The target is region 4 of Sigma-70 from Gammaproteobacteria.

Target sequence: MPRPPRNHLHDAMASLAKAQEQQQKTIDQHSKILQSQGQDIANLEAQVKDMRNNAIRAEVNSGVPTKVVAERYNVSPSRVSQIAPRRPN

Starting binder sequence: SDEERREREEFERLTRRIAQAERDLREAMLRSPEFITPEIIPLALEFIRAYKRFIRRASRAYRERSVEAAERAVDAAEDATRAINRLERAIERQ

All structures and effects on binding described here are computed predictions, not measurements.

What happens when the binder's Tyr51, which sits in its second helix and rests against the target's Ile41, is replaced through p.Tyr51Gln? Predicted affinity falls sharply, and the starting design is kept. The variant cannot be placed reliably on the target, so its contacts are unknown. A likely explanation is that the smaller, polar glutamine cannot cover a hydrophobic isoleucine as an aromatic ring does.

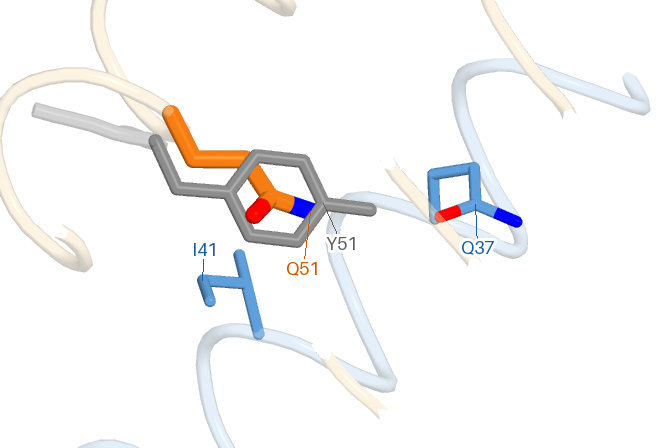
The binder edit p.Tyr51Gln, with the old side chain in gray, the new one in orange and the target's Gln37 and Ile41 in blue. Only one of the repeated predictions is pictured each time, with dashes for its possible hydrogen bonds; only those that persist from model to model count as bonds in the text.

How does p.Ile48Trp fare, one turn away, where the binder's Ile48 lies among the target's Ile41, Leu44, Glu45 and Val48? This design is predicted to bind far more weakly than the starting one, and the edit is dropped. No dependable model of the complex emerges. Tryptophan is hydrophobic too, but its double ring is probably too bulky for a space that isoleucine already fills.

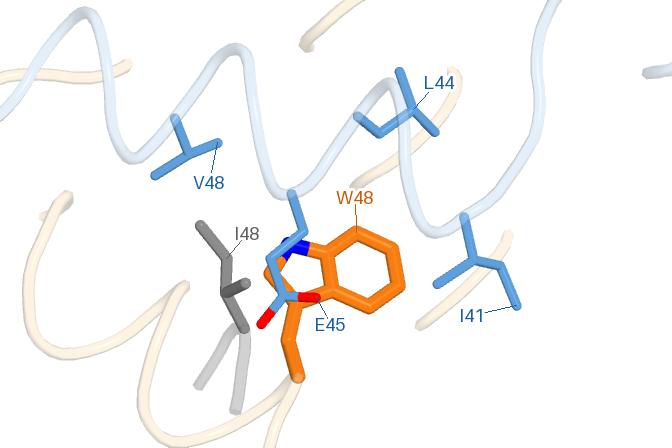
The edit p.Ile48Trp with the target's Ile41, Leu44, Glu45 and Val48.

Near the end of the second helix, the binder's Tyr62 hydrogen-bonds to the target's His30 and lies against both His30 and Leu34. What does p.Tyr62Gln do? Predicted affinity stays about level, so tyrosine remains. The glutamine only grazes the target's Ile27, His30, Ser31 and Leu34, while elsewhere the binder's Glu22 comes into contact with the target's Asp40. The tyrosine's contacts seem to matter less in this design than their appearance suggests.

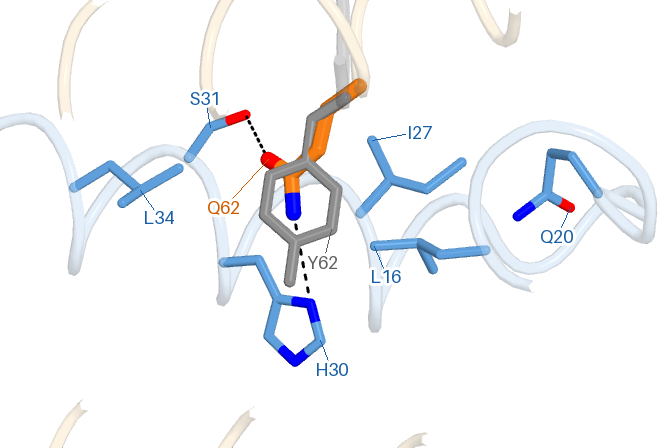
The edit p.Tyr62Gln with target residues including Ile27, His30, Ser31 and Leu34.

In the binder's first helix, Met29 reaches the target's Leu44, Val48 and Met51. What follows from p.Met29His? The modelled interaction gets weaker, and the starting design is still the best design so far. Histidine keeps the contact with Met51 but loses Leu44 and Val48. Its polar ring is probably a poor partner for this greasy patch, which offers its nitrogens little to hydrogen-bond with.

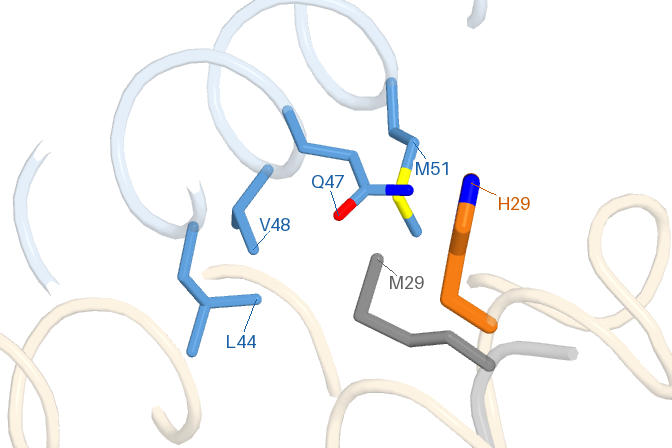
The edit p.Met29His beside the target's Leu44, Gln47, Val48 and Met51.

What about p.Met29Phe, which replaces the same methionine over the target's Leu44, Val48 and Met51? The design is predicted to bind more tightly and becomes the best design so far. Phenylalanine touches Val48 and Met51, though no longer Leu44, so the gain does not come from reaching more residues. Taken with the histidine result, it suggests that this patch favors a broad, rigid side chain provided that it is nonpolar.

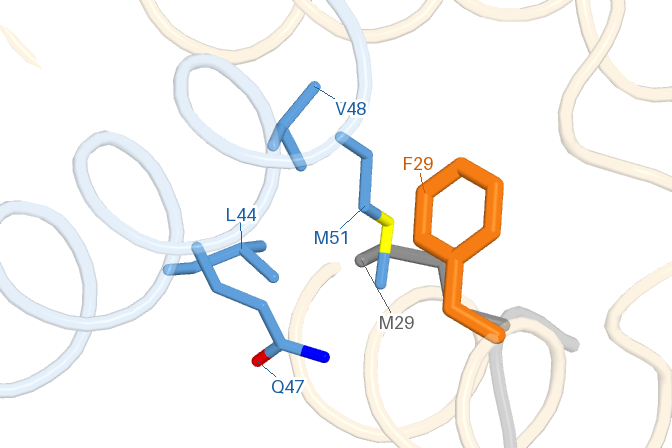
The edit p.Met29Phe beside the target's Leu44, Gln47, Val48 and Met51.

With Phe29 now in the binder, what is the effect of p.Ile55Leu, at a second-helix position that contacts the target's Leu34 and Gln37? Predicted affinity falls steeply, and the design is set aside. Leucine still meets Gln37 but loses Leu34. Isoleucine and leucine have the same atoms and differ in where they branch, so in this arrangement of the two proteins the shape of the side chain seems to decide whether it reaches the target's Leu34.

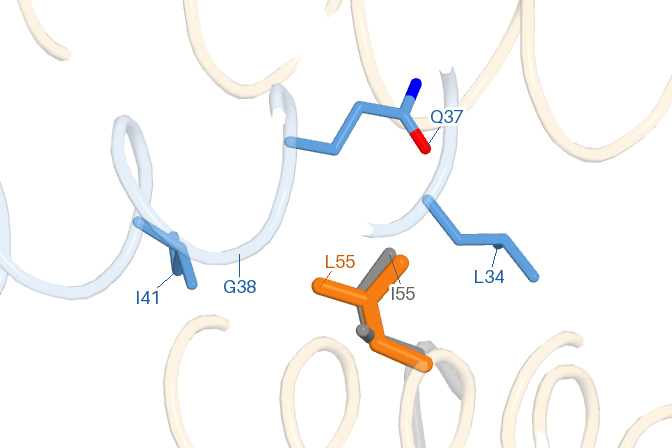
The edit p.Ile55Leu with the target's Leu34, Gln37, Gly38 and Ile41.

The binder's Pro38, at the start of the second helix, leans on the target's Arg72 and Tyr73. How does the design respond to p.Pro38Tyr? It is predicted to bind more weakly, so proline stays. Tyrosine touches the same target residues, while the binder's Glu22 gains contact with the target's Ile41 and the binder's Arg8 leaves the target's His30. These contacts do not clearly explain the loss. Proline often suits the first turn of a helix and may help set the local shape.

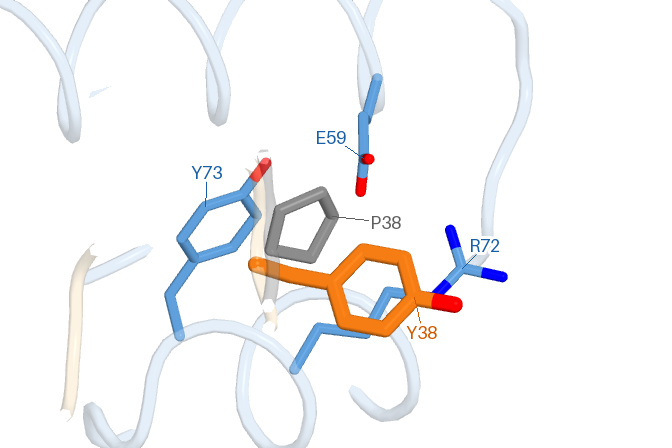
The edit p.Pro38Tyr near the target's Glu59, Arg72 and Tyr73.

In the first helix, the binder's Glu22 touches the target's Leu44 and lies near the target's Asp40, which is also negatively charged. What comes of p.Glu22Arg? Predicted affinity rises, and the edit joins Phe29 in the best design so far. Arginine forms a salt bridge with the target's Asp40 and lies against Asp40 and Ile41. The binder's Tyr51 also gains a hydrogen bond to the target's Gln37, while the binder's Arg8 loses the target's His30. Turning a repulsion into an attraction is the likely source of the gain.

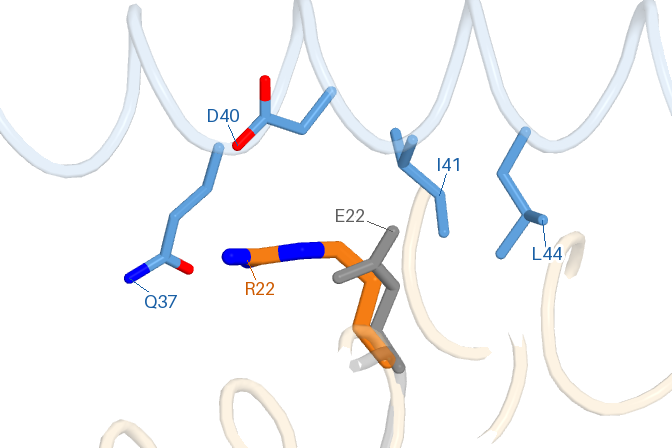
The edit p.Glu22Arg with the target's Gln37, Asp40, Ile41 and Leu44.

What happens when p.Arg26Tyr, p.Pro33Phe and p.Ile55Leu are made together? In the binder's first helix, Arg26 touches the target's Leu44 and Pro33 has no consistent partner, while in the second, Ile55 meets the target's Leu34 and Gln37. The modelled interaction gets stronger, and all three edits pass into the best design so far.

The binder shifts on the target. Its Tyr26 spreads over the target's Gln37, Asp40, Ile41 and Leu44, and its Phe33 covers the target's Leu44, Gln47, Val48 and Met51. Its Leu55 reaches both Leu34 and Gln37 on the target, which may be why an edit that was costly alone is tolerated here. The binder's Arg22 leaves the target's Asp40 and Ile41, giving up the salt bridge, and now meets Ile33 and hydrogen-bonds to Gln37. The binder's Phe11 and Thr15 pick up the target's Ile27 and His30, respectively. Wider aromatic coverage of hydrophobic surface is a plausible reason for the gain, but no single edit can be given the credit.

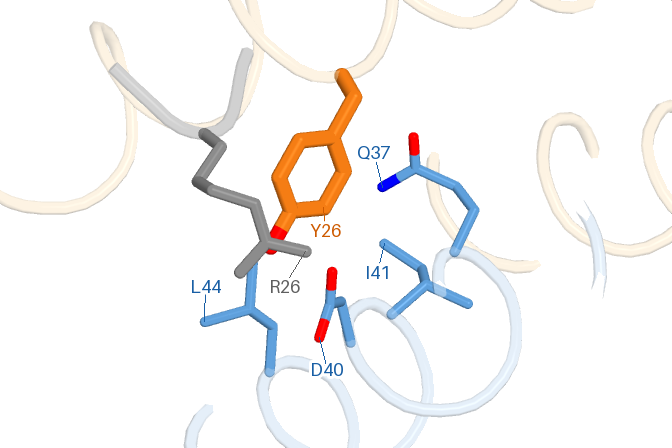
The edit p.Arg26Tyr with the target's Gln37, Asp40, Ile41 and Leu44, the old binder being laid onto the new pose.

The binder's Glu12 now touches the target's Gln23; its Ile48 meets the target's Ile41, Glu45 and Val48; and its Tyr62 meets the target's Ile27, His30 and Leu34. What do p.Glu12Leu, p.Ile48Tyr and p.Tyr62Leu do in combination? The modelled interaction gets much weaker, and none is kept. On the target, Gln23 stays in contact with position 12, but Ile41 loses position 48, and Ser31 replaces Leu34 as a partner of position 62. Among other rearrangements, the binder's Phe11 and Thr15 lose their contacts and its Arg22 loses the hydrogen bond to the target's Gln37. A bulky ring at binder position 48 is a reasonable suspect, given the tryptophan result, but this design does not isolate it.

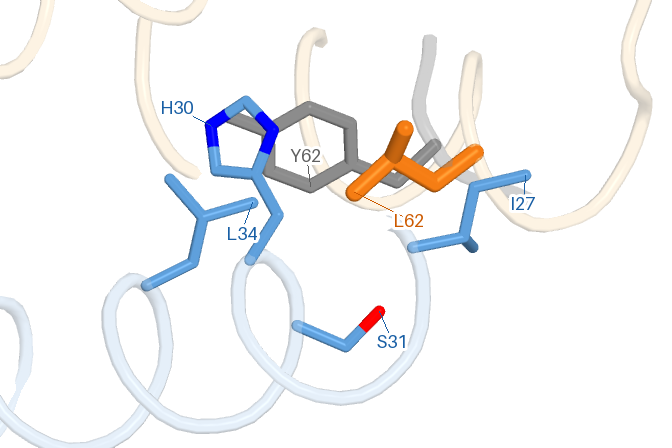
The edit p.Tyr62Leu with the target's Ile27, His30, Ser31 and Leu34.

What does p.Glu12Leu do alone, where the binder's first helix meets the target's Gln23? Predicted affinity hardly moves, and glutamate is retained. Leucine keeps the Gln23 contact, although the binder's Thr15 slips off the target's His30. The previous design's large loss therefore probably involves the edit at position 48, the one at 62, or both.

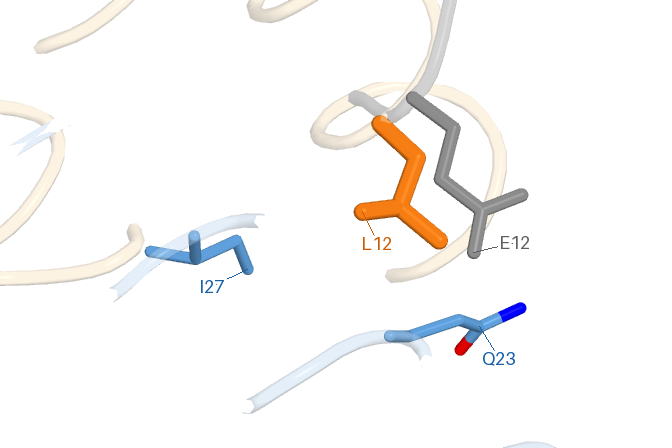
The edit p.Glu12Leu near the target's Gln23 and Ile27.

How does a charge reversal, p.Glu64Lys, play out at the end of the binder's second helix, where Glu64 has no lasting contact with the target? The design is predicted to bind about as tightly as before and is not adopted. Lysine finds no steady partner either, which suggests that charge matters little at this position.

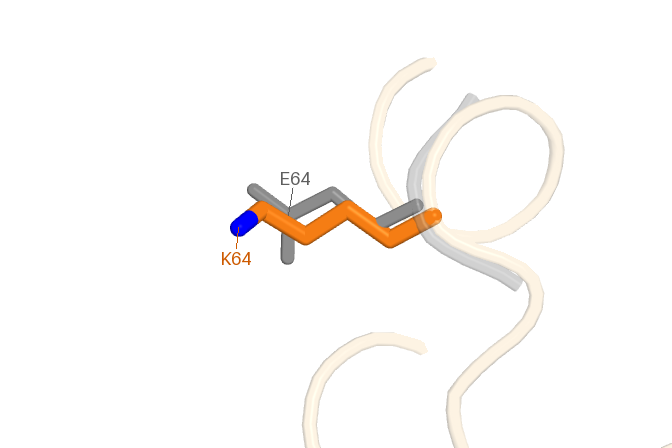
The edit p.Glu64Lys, with no target residue close enough to be drawn.

The binder's Thr15, in the first helix, rests on the target's His30. What changes with p.Thr15Val? The modelled interaction is essentially unchanged, so threonine stays. Valine keeps His30 and adds the target's Ile27. The two side chains are similar in size and branching, and the added contact is apparently too minor to count for much.

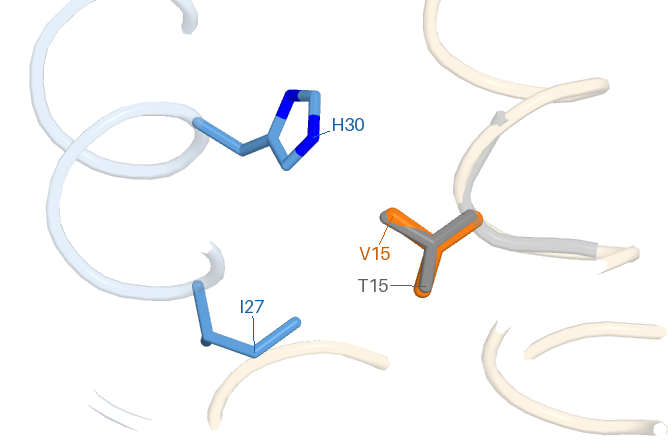
The edit p.Thr15Val with the target's Ile27 and His30.

What results from p.Arg8Leu, p.Phe33Glu and p.Ser59Val together? The binder's Arg8 touches the target's Gln23, its Phe33 covers the target's Leu44, Gln47, Val48 and Met51, and its Ser59, in the second helix, just brushes the target's Leu34. Predicted affinity falls a long way, and the edits are discarded. The complex is too uncertain for new contacts to be read. Putting a charged glutamate on a largely hydrophobic patch is the likeliest cause, although the other edits may contribute.

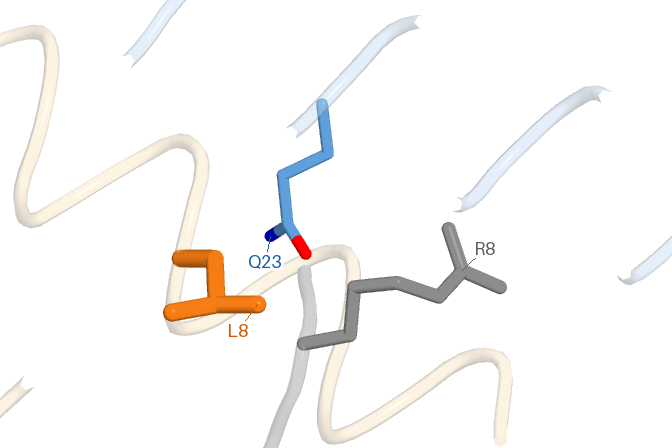
The edit p.Arg8Leu near the target's Gln23, with the variant laid onto the earlier design's pose.

In the best design so far, the binder's Tyr51 lies against the target's Gln37 and Ile41 and hydrogen-bonds to Gln37. What happens when p.Tyr51Phe removes its hydroxyl? Predicted affinity holds about steady, and tyrosine is kept. Phenylalanine loses the hydrogen bond but still lies against both residues. Together with the earlier glutamine result, this suggests that the ring supplies most of what the position contributes.

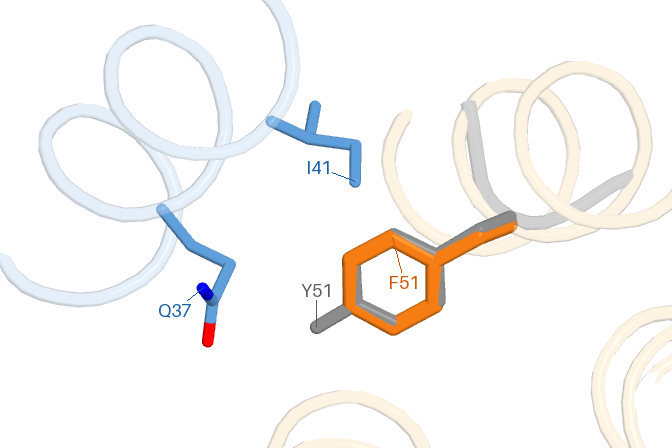
The edit p.Tyr51Phe with the target's Gln37 and Ile41.

What of p.Glu39Ala, early in the binder's second helix, where Glu39 makes no regular contact with the target? The modelled interaction stays much the same, and the edit is not carried forward. Alanine does not engage the target either, so the glutamate side chain probably adds little to the interface.

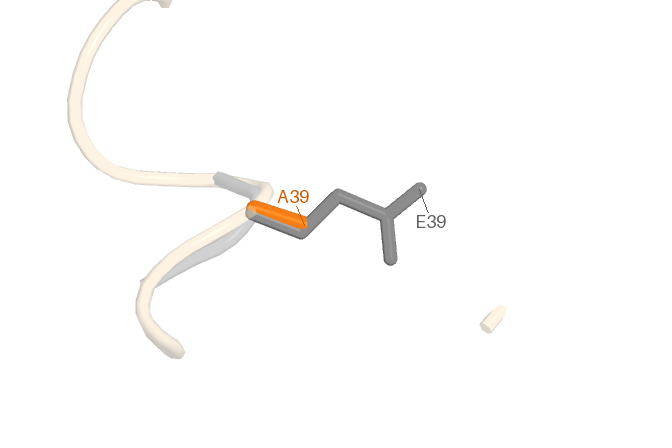
The edit p.Glu39Ala, with no target residue near enough to show.

The best design overall carries p.Glu22Arg, p.Arg26Tyr, p.Met29Phe, p.Pro33Phe and p.Ile55Leu. It is predicted to bind far more tightly than the starting design, and its interface is modelled with confidence.

Final binder sequence: SDEERREREEFERLTRRIAQARRDLYEAFLRSFEFITPEIIPLALEFIRAYKRFLRRASRAYRERSVEAAERAVDAAEDATRAINRLERAIERQ

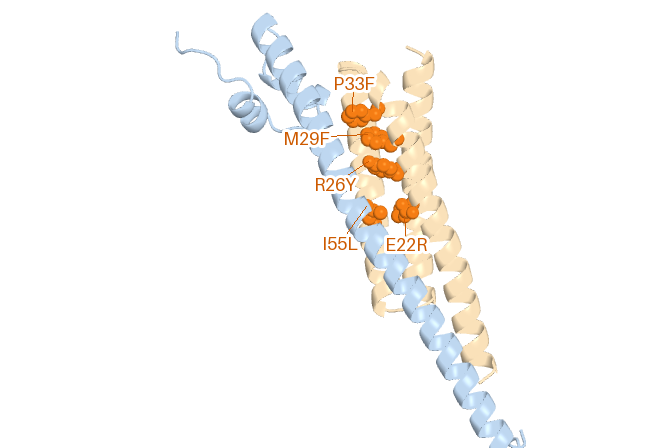
The whole final complex, with the target in pale blue, the binder in pale orange and the side chains that differ from the start as orange spheres.

Against this target, the predictions favor a binder that covers the hydrophobic helical stripe formed by the target's Leu34, Ile41, Leu44, Val48 and Met51. On the binder's first helix they favor aromatic side chains: Phe29, which helps as a single edit and ends up against the target's Ile41 and Leu44, and Tyr26 and Phe33, whose support comes only from combined edits. Arginine is preferred to glutamate at binder position 22, although its salt bridge to the target's Asp40 is absent from the final arrangement.

On the binder's second helix, the predictions favor proline at 38, a compact hydrophobic side chain at 48, an aromatic ring at 51 with or without a hydroxyl, and an aliphatic side chain at 55 that reaches the target's Leu34, which leucine does only in the shifted arrangement. The binder's Lys52 forms a salt bridge with the target's Glu45 in both the starting and final designs, but no edit tests it. Single edits at binder positions 12, 15, 39, 62 and 64 make little predicted difference. The predictions argue against large rings at 38 and 48, against losing the ring at 51, and against polar or charged side chains at 29 and probably 33.